Side-chain swaps in an antibody Fv against a lipocalin-like protein

The target is a lipocalin-like domain-containing protein from an Acidobacteriota bacterium: MLAMSVVPSSVRAACTNHTGAGTWGFSTSGSIPAIGAVAATGIFTQDVSGKITGKQTRSLNGDIADETFTGTGTINPDCTGTATIQVFESGVLVRTTTLNVVYDDGGREARAVFTSLVLADGTSLPTIITFEARRVFPKKSD

The starting binder is an antibody Fv: VH: QVQLQQPGAELVQPGTSVRLSCKASGYPFKYNNMHWVKQRPGQGLEWIGEILIEFRFINYNEKFKTKATLTVDKSSSTAYMQLSSLTSEDSAVYYCTRLSAPTGAFAYWGQGTLVTVSA VL: DIQMTQSPASLSASVGETVTITCRASGNIGNKLAWYQQKQGKSPQLLVYNADKLADGVPSRFSGSESGTQYSLKINSLQPEDFGSYYCQHNYELPWTFGSGTKLELK

Predicted complex (target, then binder):
């Protein structure tokens, strides 16, 4: 394994917690099979510790609601990660979701699938929901 | 705090229908699904179904799918269960109940309504 | 549908004794099992959730456990207020089902 070359390598850096830090625009789409089709769009910030805050407008079978959310994310060196999100309507917790995330395009984009959705009362619902996000303010190379 | 109020008893005729009520208070009704449970001596407890109140979506136990109809009135925070074509097999105590988020189990129960189907 | 086989159907015991009630699931339910106590003429009350977690306000003499598809509720040092009926219930998948119950009576 030859890692001792003095020639600068154009190695893409492994992902770190900084990979997720910033302001992101996103959309979700899919369904909750027991209930119906869902879509959402919104904006969030994530800090270097992985703390997430944001807001979204969601449609569930055409029923529109504005929601806020908070959460945490973890990013692995291979640019995979997880997130846990608490979602609120009018300040009331309405659900908790988890996601498996992949960061790509030099950390300017993220994709995910929901891995769980638990309602405020503890009811767990299966989901088929995907998530795509892009940085609102793309960074130049650091 | 969390309260689920049910009338204590209903005396009904065979072949008729009855609508049981469950008035909720002390929590956000819209975001907490309501469940119904039947209890007869000798048969124990049977889960009838749930209504996902925000979505007005209902999951029935197949055994009760043609017997019970679950509805809600969001403005009065009241859940309803209508039992149709009553027979003596429908004589039982009927509970409304809901989950708690920490437990995922039935932490809150109404006092139950005793339905008696007279001959 | 997953069925819960509960035993014994009835049990006589004295204050101060230790008793165990069991339920067996007909399929894998993991830890998605709850225990309820029902006193004569009252609504069920949650005792145990997730197989081994005590609900708020439940005395530590109650404990739940699991082994494979078998689940147990143990009551150490029975008190007079512990007599009544006990039910297990799985919340793994719909439809949720209850065990047939165990009536715990004073000997």

The target site combines strand residues Arg58, Leu60, Glu89, Val92, Val94 and Leu119 with loop residues Ile32, Ala34, Ile35, Ala120, Asp121, Gly122, Thr123 and Leu125. It is largely nonpolar, interrupted by a few charged and polar side chains. The starting binder meets it through the three VH loops, CDR-H1, CDR-H2 and CDR-H3. Numbering runs sequentially along each chain.

All structures and binding effects described here come from computation, and none has been measured. Each round makes one or more swaps in the template, the best design so far.

Q: VH Phe55, in CDR-H2, rests against target Ile35 and Leu60. What does p.Phe55His do?

A: It is predicted to impair binding severely, and the template stays. The variant has no reliable bound position, but histidine's smaller, more polar ring probably suits these aliphatic partners poorly.

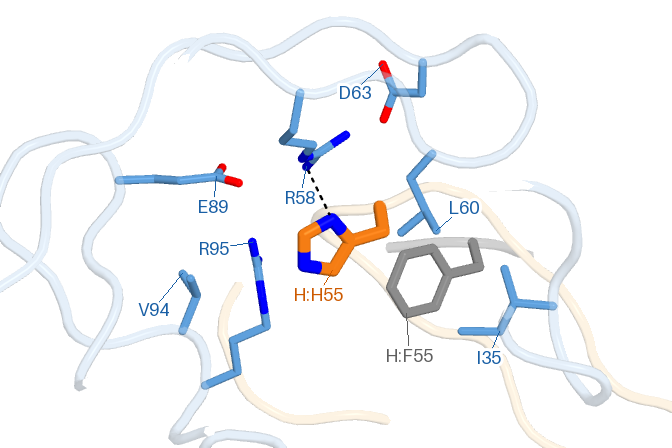
VH p.Phe55His near target Ile35 and Leu60, with the old side chain gray, the new one orange and target residues blue. Dashes in these pictures mark polar contacts in a single prediction; a bond that most other predictions lack is treated as absent in the text.

Q: VH Pro28, in CDR-H1, has no lasting target contact, while VH Phe55 touches target Ile35 and Leu60. How does p.Pro28Thr/p.Phe55Lys fare?

A: Predicted affinity is much lower, and neither swap is kept. No dependable complex emerges. Putting lysine's charge on a nonpolar patch is a plausible cost, though the two swaps cannot be separated.

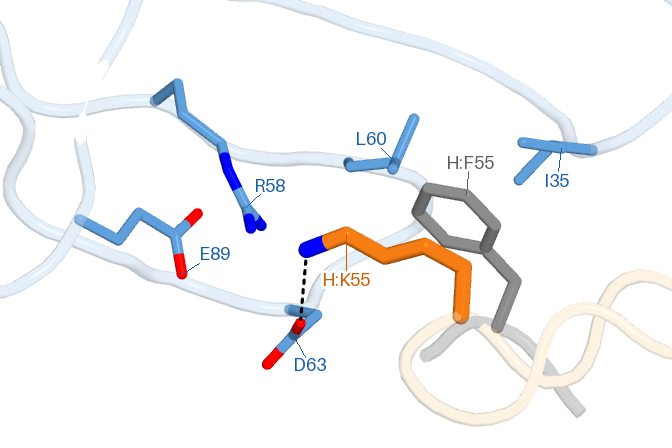
VH p.Phe55Lys with target Ile35, Arg58 and Leu60.

Q: VH Leu52, in CDR-H2, touches target Leu125, and VH Leu99, in CDR-H3, lies against target Asp121. What follows from p.Leu52Tyr/p.Leu99Phe?

A: The pair is predicted to be strongly deleterious, so both leucines remain. The new contacts are uncertain. Either ring might crowd the target loop running from Ala120 to Leu125.

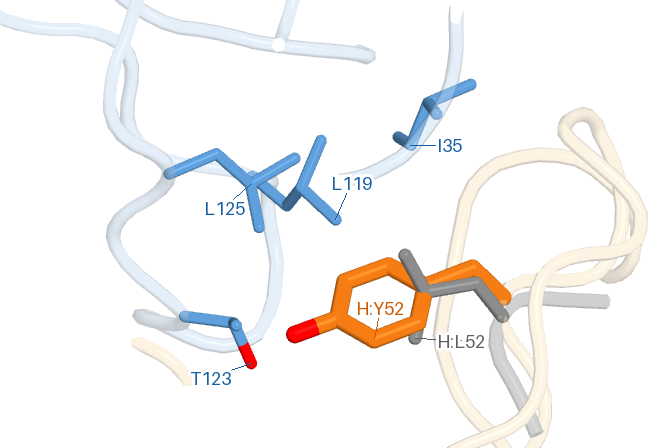
VH p.Leu52Tyr with target Ile35, Leu119, Thr123 and Leu125.

Q: VH Phe57, in CDR-H2, leans on target Ala34. What happens with p.Phe57Trp?

A: This swap is predicted to impair binding greatly and is dropped. The binder cannot be placed with confidence. Tryptophan preserves aromatic character, so its greater bulk or different shape may be the difficulty beside this loop.

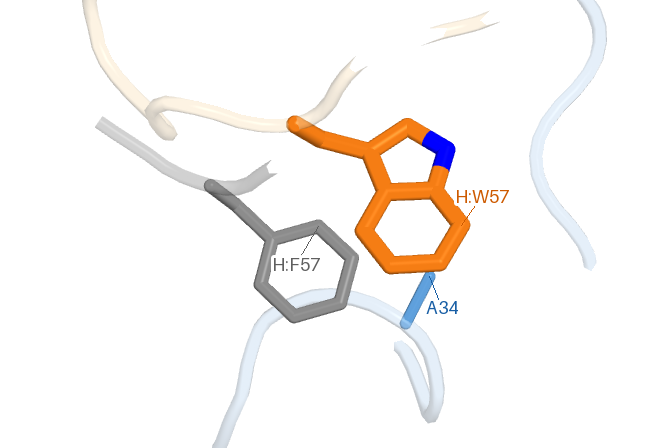
VH p.Phe57Trp beside target Ala34.

Q: What if VH Phe55, the partner of target Ile35 and Leu60, takes an amide side chain through p.Phe55Gln?

A: Predicted affinity is far lower, and phenylalanine stays. There is no trustworthy arrangement to inspect, but a flexible, polar side chain is probably a poor substitute for a flat hydrophobic face.

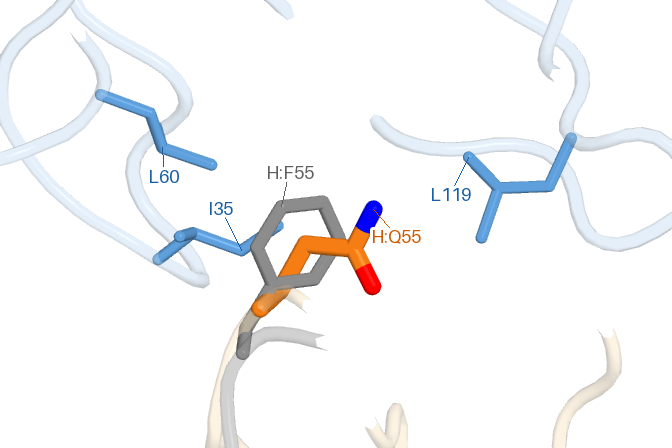
VH p.Phe55Gln with target Ile35, Leu60 and Leu119.

Q: VH Tyr31, in CDR-H1, hydrogen-bonds to target Glu89 and lies across Glu89, Val92 and Val94. What is the effect of p.Tyr31Asp?

A: It is predicted to be highly deleterious, leaving the template unchanged. The variant's placement is unresolved. Aspartate is likely too short to cover the valines, and it would bring a negative charge toward target Glu89 in place of a hydrogen-bond donor.

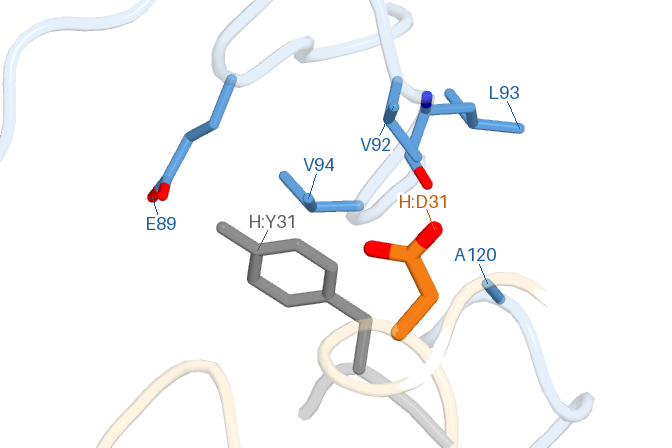
VH p.Tyr31Asp with target Glu89, Val92 and Val94.

Q: VH Leu99 sits against target Asp121. How does its isomer perform in p.Leu99Ile?

A: Despite the chemical similarity, predicted affinity is much lower, and leucine is retained. No clear binding geometry results. Isoleucine branches closer to the backbone, which may disturb the shape of CDR-H3 or its fit against the target.

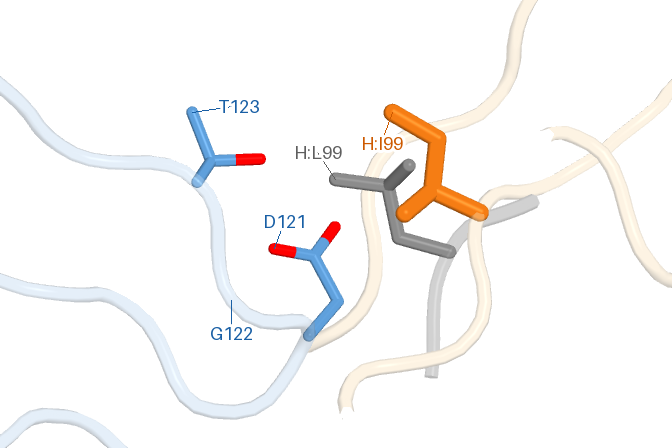
VH p.Leu99Ile with target Asp121, Gly122 and Thr123.

Q: VH Asn33, in CDR-H1, hydrogen-bonds to target Thr123 and, through its backbone, to Asp121. VH Glu54, in CDR-H2, forms a salt bridge with target Arg58 near the like-charged Glu89. What does p.Asn33Glu/p.Glu54Asp do?

A: Together the swaps are predicted to impair binding severely, and both are discarded. Their contacts cannot be established. VH Glu33 might repel target Asp121, or the shorter VH Asp54 might struggle to reach target Arg58.

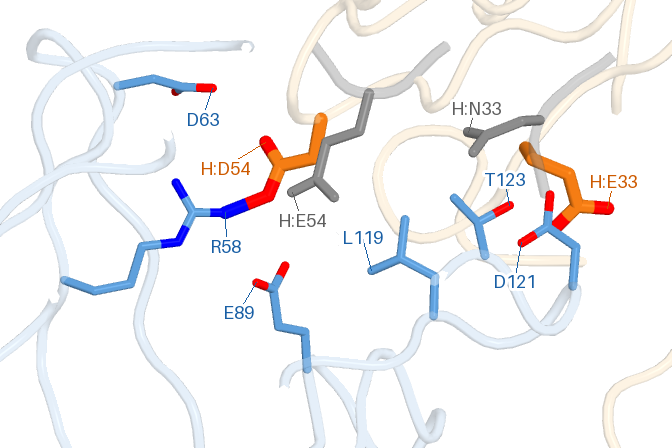
VH p.Asn33Glu/p.Glu54Asp with target Arg58, Glu89, Asp121 and Thr123.

Q: What comes of p.Leu99Thr, at the VH position that touches target Asp121?

A: Predicted affinity is lower, and the template holds. The bound arrangement is again uncertain. Threonine shares isoleucine's branching next to the backbone, so the two may have a shape problem in common.

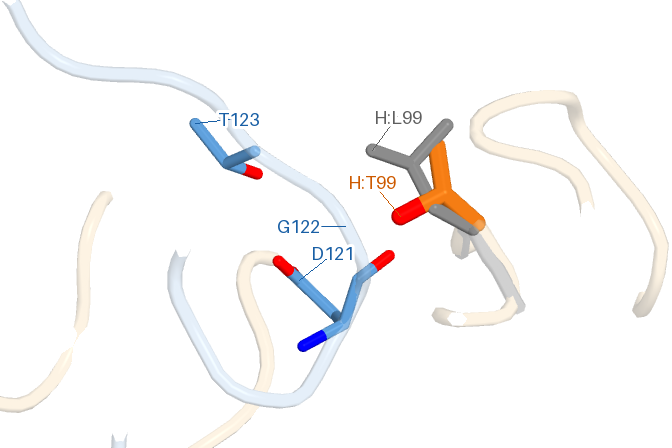
VH p.Leu99Thr, overlaid on the template's pose, with target Asp121, Gly122 and Thr123.

Q: VH Phe55 contacts target Ile35 and Leu60. How does an aliphatic replacement, p.Phe55Leu, compare?

A: The swap is predicted to be strongly deleterious and is set aside. Although no reliable complex shows why, the result suggests that hydrophobicity alone is insufficient and that the ring's reach or flatness matters.

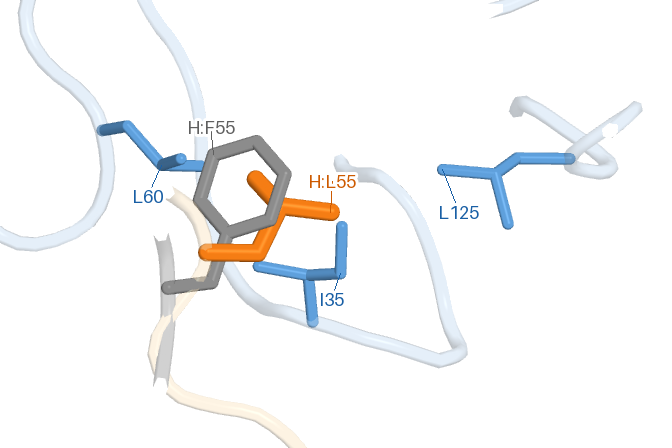
VH p.Phe55Leu, overlaid on the template's pose, with target Ile35, Leu60 and Leu125.

Q: VH Asn32, in CDR-H1, rests on target Asp121. What happens with p.Asn32Tyr?

A: It is predicted to improve binding greatly, and this variant becomes the template. VH Tyr32 touches target Ala120 as well as Asp121, while VH Phe55 gains contacts with target Ile32 and Leu125. The broad tyrosine ring probably covers more of the target loop and may help seat CDR-H2 against the nonpolar patch.

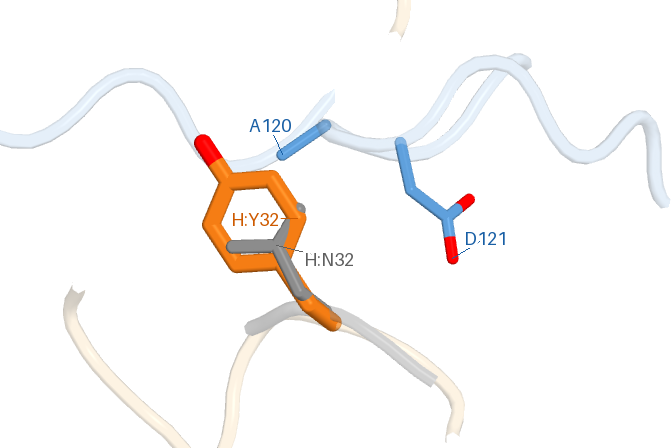
VH p.Asn32Tyr with target Ala120 and Asp121.

Q: In this template, VH Phe57 meets target Ala34 and Ile35, and VH Leu99 still meets target Asp121. How does p.Phe57Leu/p.Leu99Ile fare?

A: Predicted affinity is far lower, so neither swap carries forward. The binder's position is unclear. The isoleucine swap, unfavorable alone in the starting design, could account for the loss, leaving the effect at VH position 57 unknown.

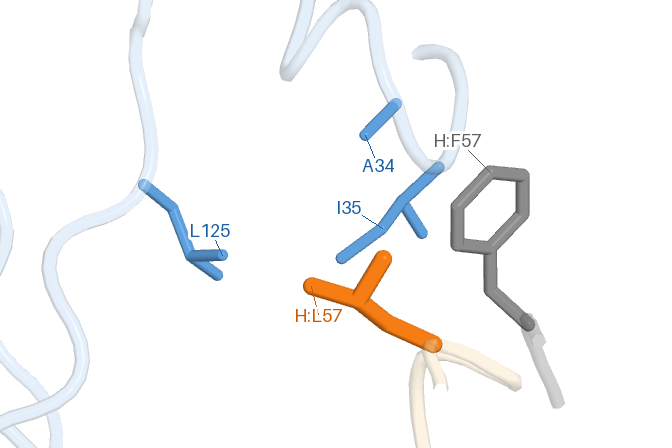
VH p.Phe57Leu with target Ala34, Ile35 and Leu125.

Q: VH Asn33 hydrogen-bonds to target Asp121 and Thr123, and VH Leu99 touches that same aspartate. What follows from p.Asn33Pro/p.Leu99Arg?

A: The pair is predicted to be beneficial and joins VH Tyr32 in the template. VH Pro33 gives up asparagine's hydrogen bonds and nestles against target Leu119 and Asp121. VH Arg99 keeps the contact with target Asp121 and hydrogen-bonds to Thr123. Proline may stiffen CDR-H1 while arginine takes over a polar role and brings positive charge near the aspartate, but neither swap can be credited alone.

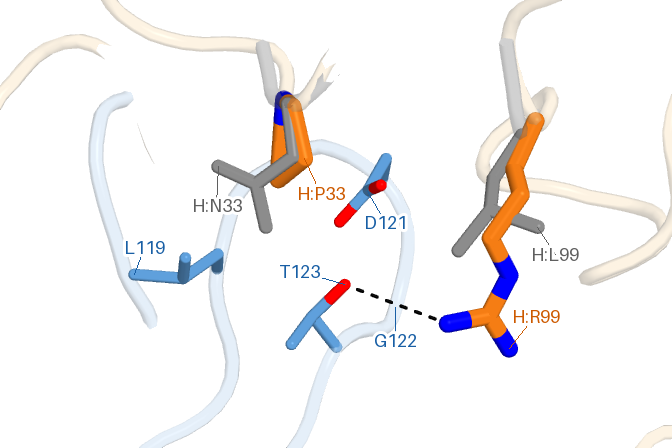
VH p.Asn33Pro/p.Leu99Arg with target Leu119, Asp121, Gly122 and Thr123.

Q: VH Pro28 now touches target Val92, and VH Tyr31 retains its hydrogen bond to target Glu89 and its contacts with Glu89, Val92 and Val94. What does p.Pro28Ser/p.Tyr31Arg do?

A: It is predicted to impair binding sharply, and the template stands. VH Arg31 forms a salt bridge with target Glu89 and touches Val94, while VH Ser28 makes no persistent contact. VH Arg99 also gains a hydrogen bond to the backbone of target Asp121 and a contact with Gly122. Neither swapped residue reaches target Val92, however, so lost nonpolar packing may outweigh the added polar interactions.

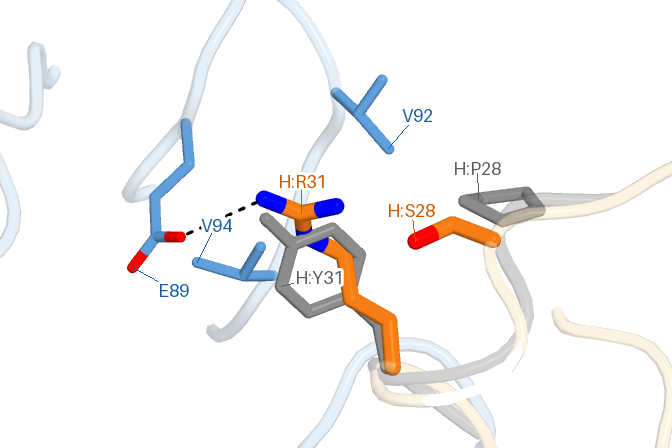
VH p.Pro28Ser/p.Tyr31Arg with target Glu89, Val92 and Val94.

Q: VH Glu54 pairs with target Arg58 while lying close to the negative charge of target Glu89. What is the effect of p.Glu54Tyr?

A: The swap is predicted to be roughly neutral, and the template keeps glutamate. VH Tyr54 hydrogen-bonds to target Arg58, Glu67 and Glu89 and lies against Glu89 and Val94. These contacts and the relief of charge repulsion may just offset the lost salt bridge.

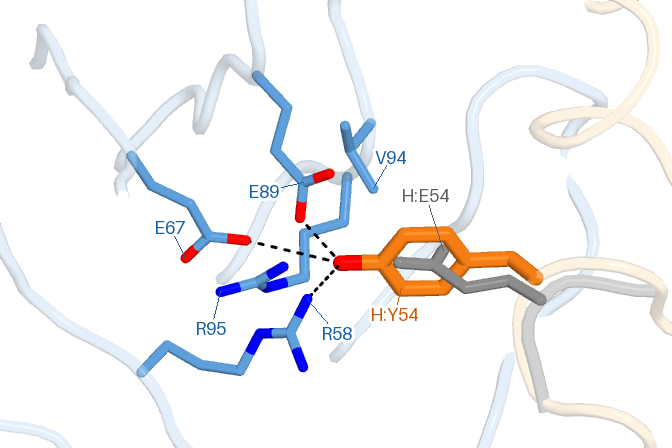
VH p.Glu54Tyr with target Arg58, Glu67, Glu89 and Val94.

Q: VH Tyr31 engages target Glu89, Val92 and Val94, and VH Phe55 now sits among target Ile35, Leu60, Leu119 and Leu125. What comes of p.Tyr31Asp/p.Phe55Tyr?

A: Predicted affinity is much lower, and both swaps are dropped. No convincing complex is obtained. The aspartate probably repeats its earlier cost. An added hydroxyl might also sit poorly in the nonpolar patch, but this round does not isolate that effect.

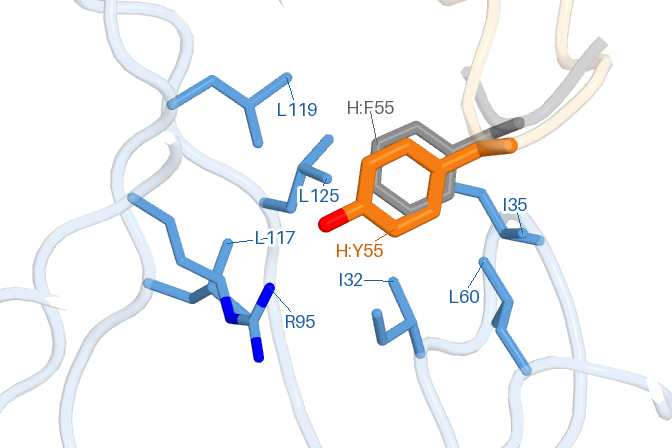
VH p.Phe55Tyr with target Ile35, Leu60, Leu119 and Leu125.

Q: VH Pro28 rests on target Val92, while VH Leu52 only grazes target Ile35 and Leu125. How does p.Pro28Leu/p.Leu52Phe perform?

A: This combination is predicted to be highly deleterious and is not adopted. Its contacts remain undetermined. Removing proline could loosen CDR-H1, or a ring at VH position 52 could crowd the interface, as suspected for tyrosine there.

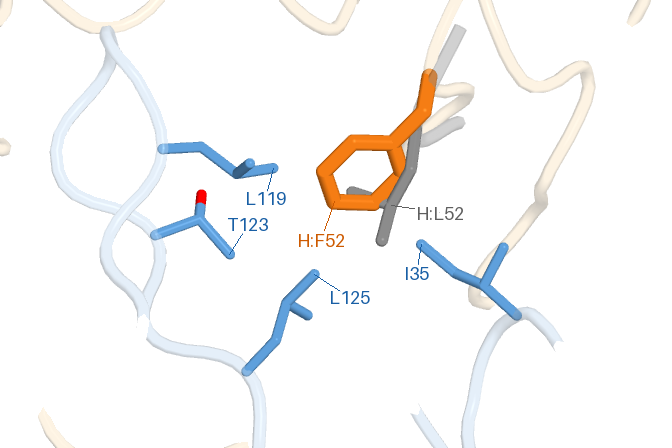
VH p.Leu52Phe with target Ile35, Leu119, Thr123 and Leu125.

The best design overall carries VH p.Asn32Tyr/p.Asn33Pro/p.Leu99Arg with VL unchanged. Its interface is modelled with confidence, and its predicted affinity is far higher than that of the starting binder.

Its sequence is: VH: QVQLQQPGAELVQPGTSVRLSCKASGYPFKYYPMHWVKQRPGQGLEWIGEILIEFRFINYNEKFKTKATLTVDKSSSTAYMQLSSLTSEDSAVYYCTRRSAPTGAFAYWGQGTLVTVSA VL: DIQMTQSPASLSASVGETVTITCRASGNIGNKLAWYQQKQGKSPQLLVYNADKLADGVPSRFSGSESGTQYSLKINSLQPEDFGSYYCQHNYELPWTFGSGTKLELK

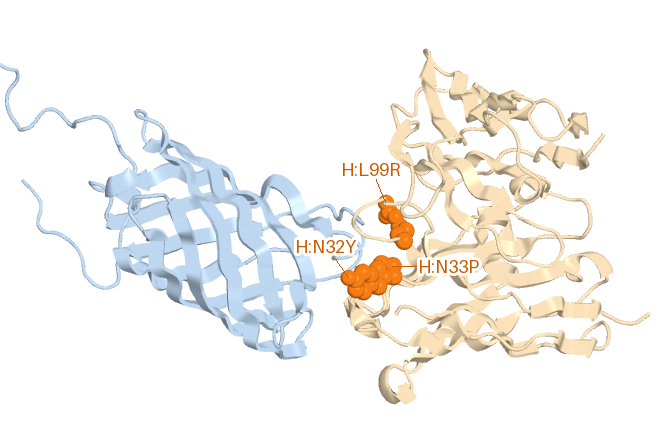
The whole final complex, with the target pale blue, the binder pale orange and side chains that differ from the start as orange spheres.

Against this target, the predictions favor an interface carried by VH across three areas. On the nonpolar patch of target Ile35, Leu60, Leu119 and Leu125, they favor phenylalanine at VH position 55, supported by VH Phe57 against target Ala34 and Ile35. Along the target strands, they favor VH Tyr31, which both covers target Val92 and Val94 and hydrogen-bonds to Glu89, with VH Pro28 alongside. Nearby VH position 54 has some freedom, since glutamate and tyrosine serve about equally as partners for target Arg58.

The predicted gains come from the third area, around target Asp121. Tyrosine at VH position 32 gives the clearest benefit, and VH Pro33 and Arg99, taken together, add to it with close packing and a hydrogen bond to target Thr123.

The predictions argue against histidine, glutamine or leucine at VH position 55, tryptophan at 57, aspartate at 31, and isoleucine or threonine at 99. Aromatic residues at VH position 52 and replacements for VH Pro28 also look risky, though they appear only in paired swaps. Overall, the favored binder keeps well-fitted rings on the target's nonpolar surfaces and adds polar contacts without giving up that coverage.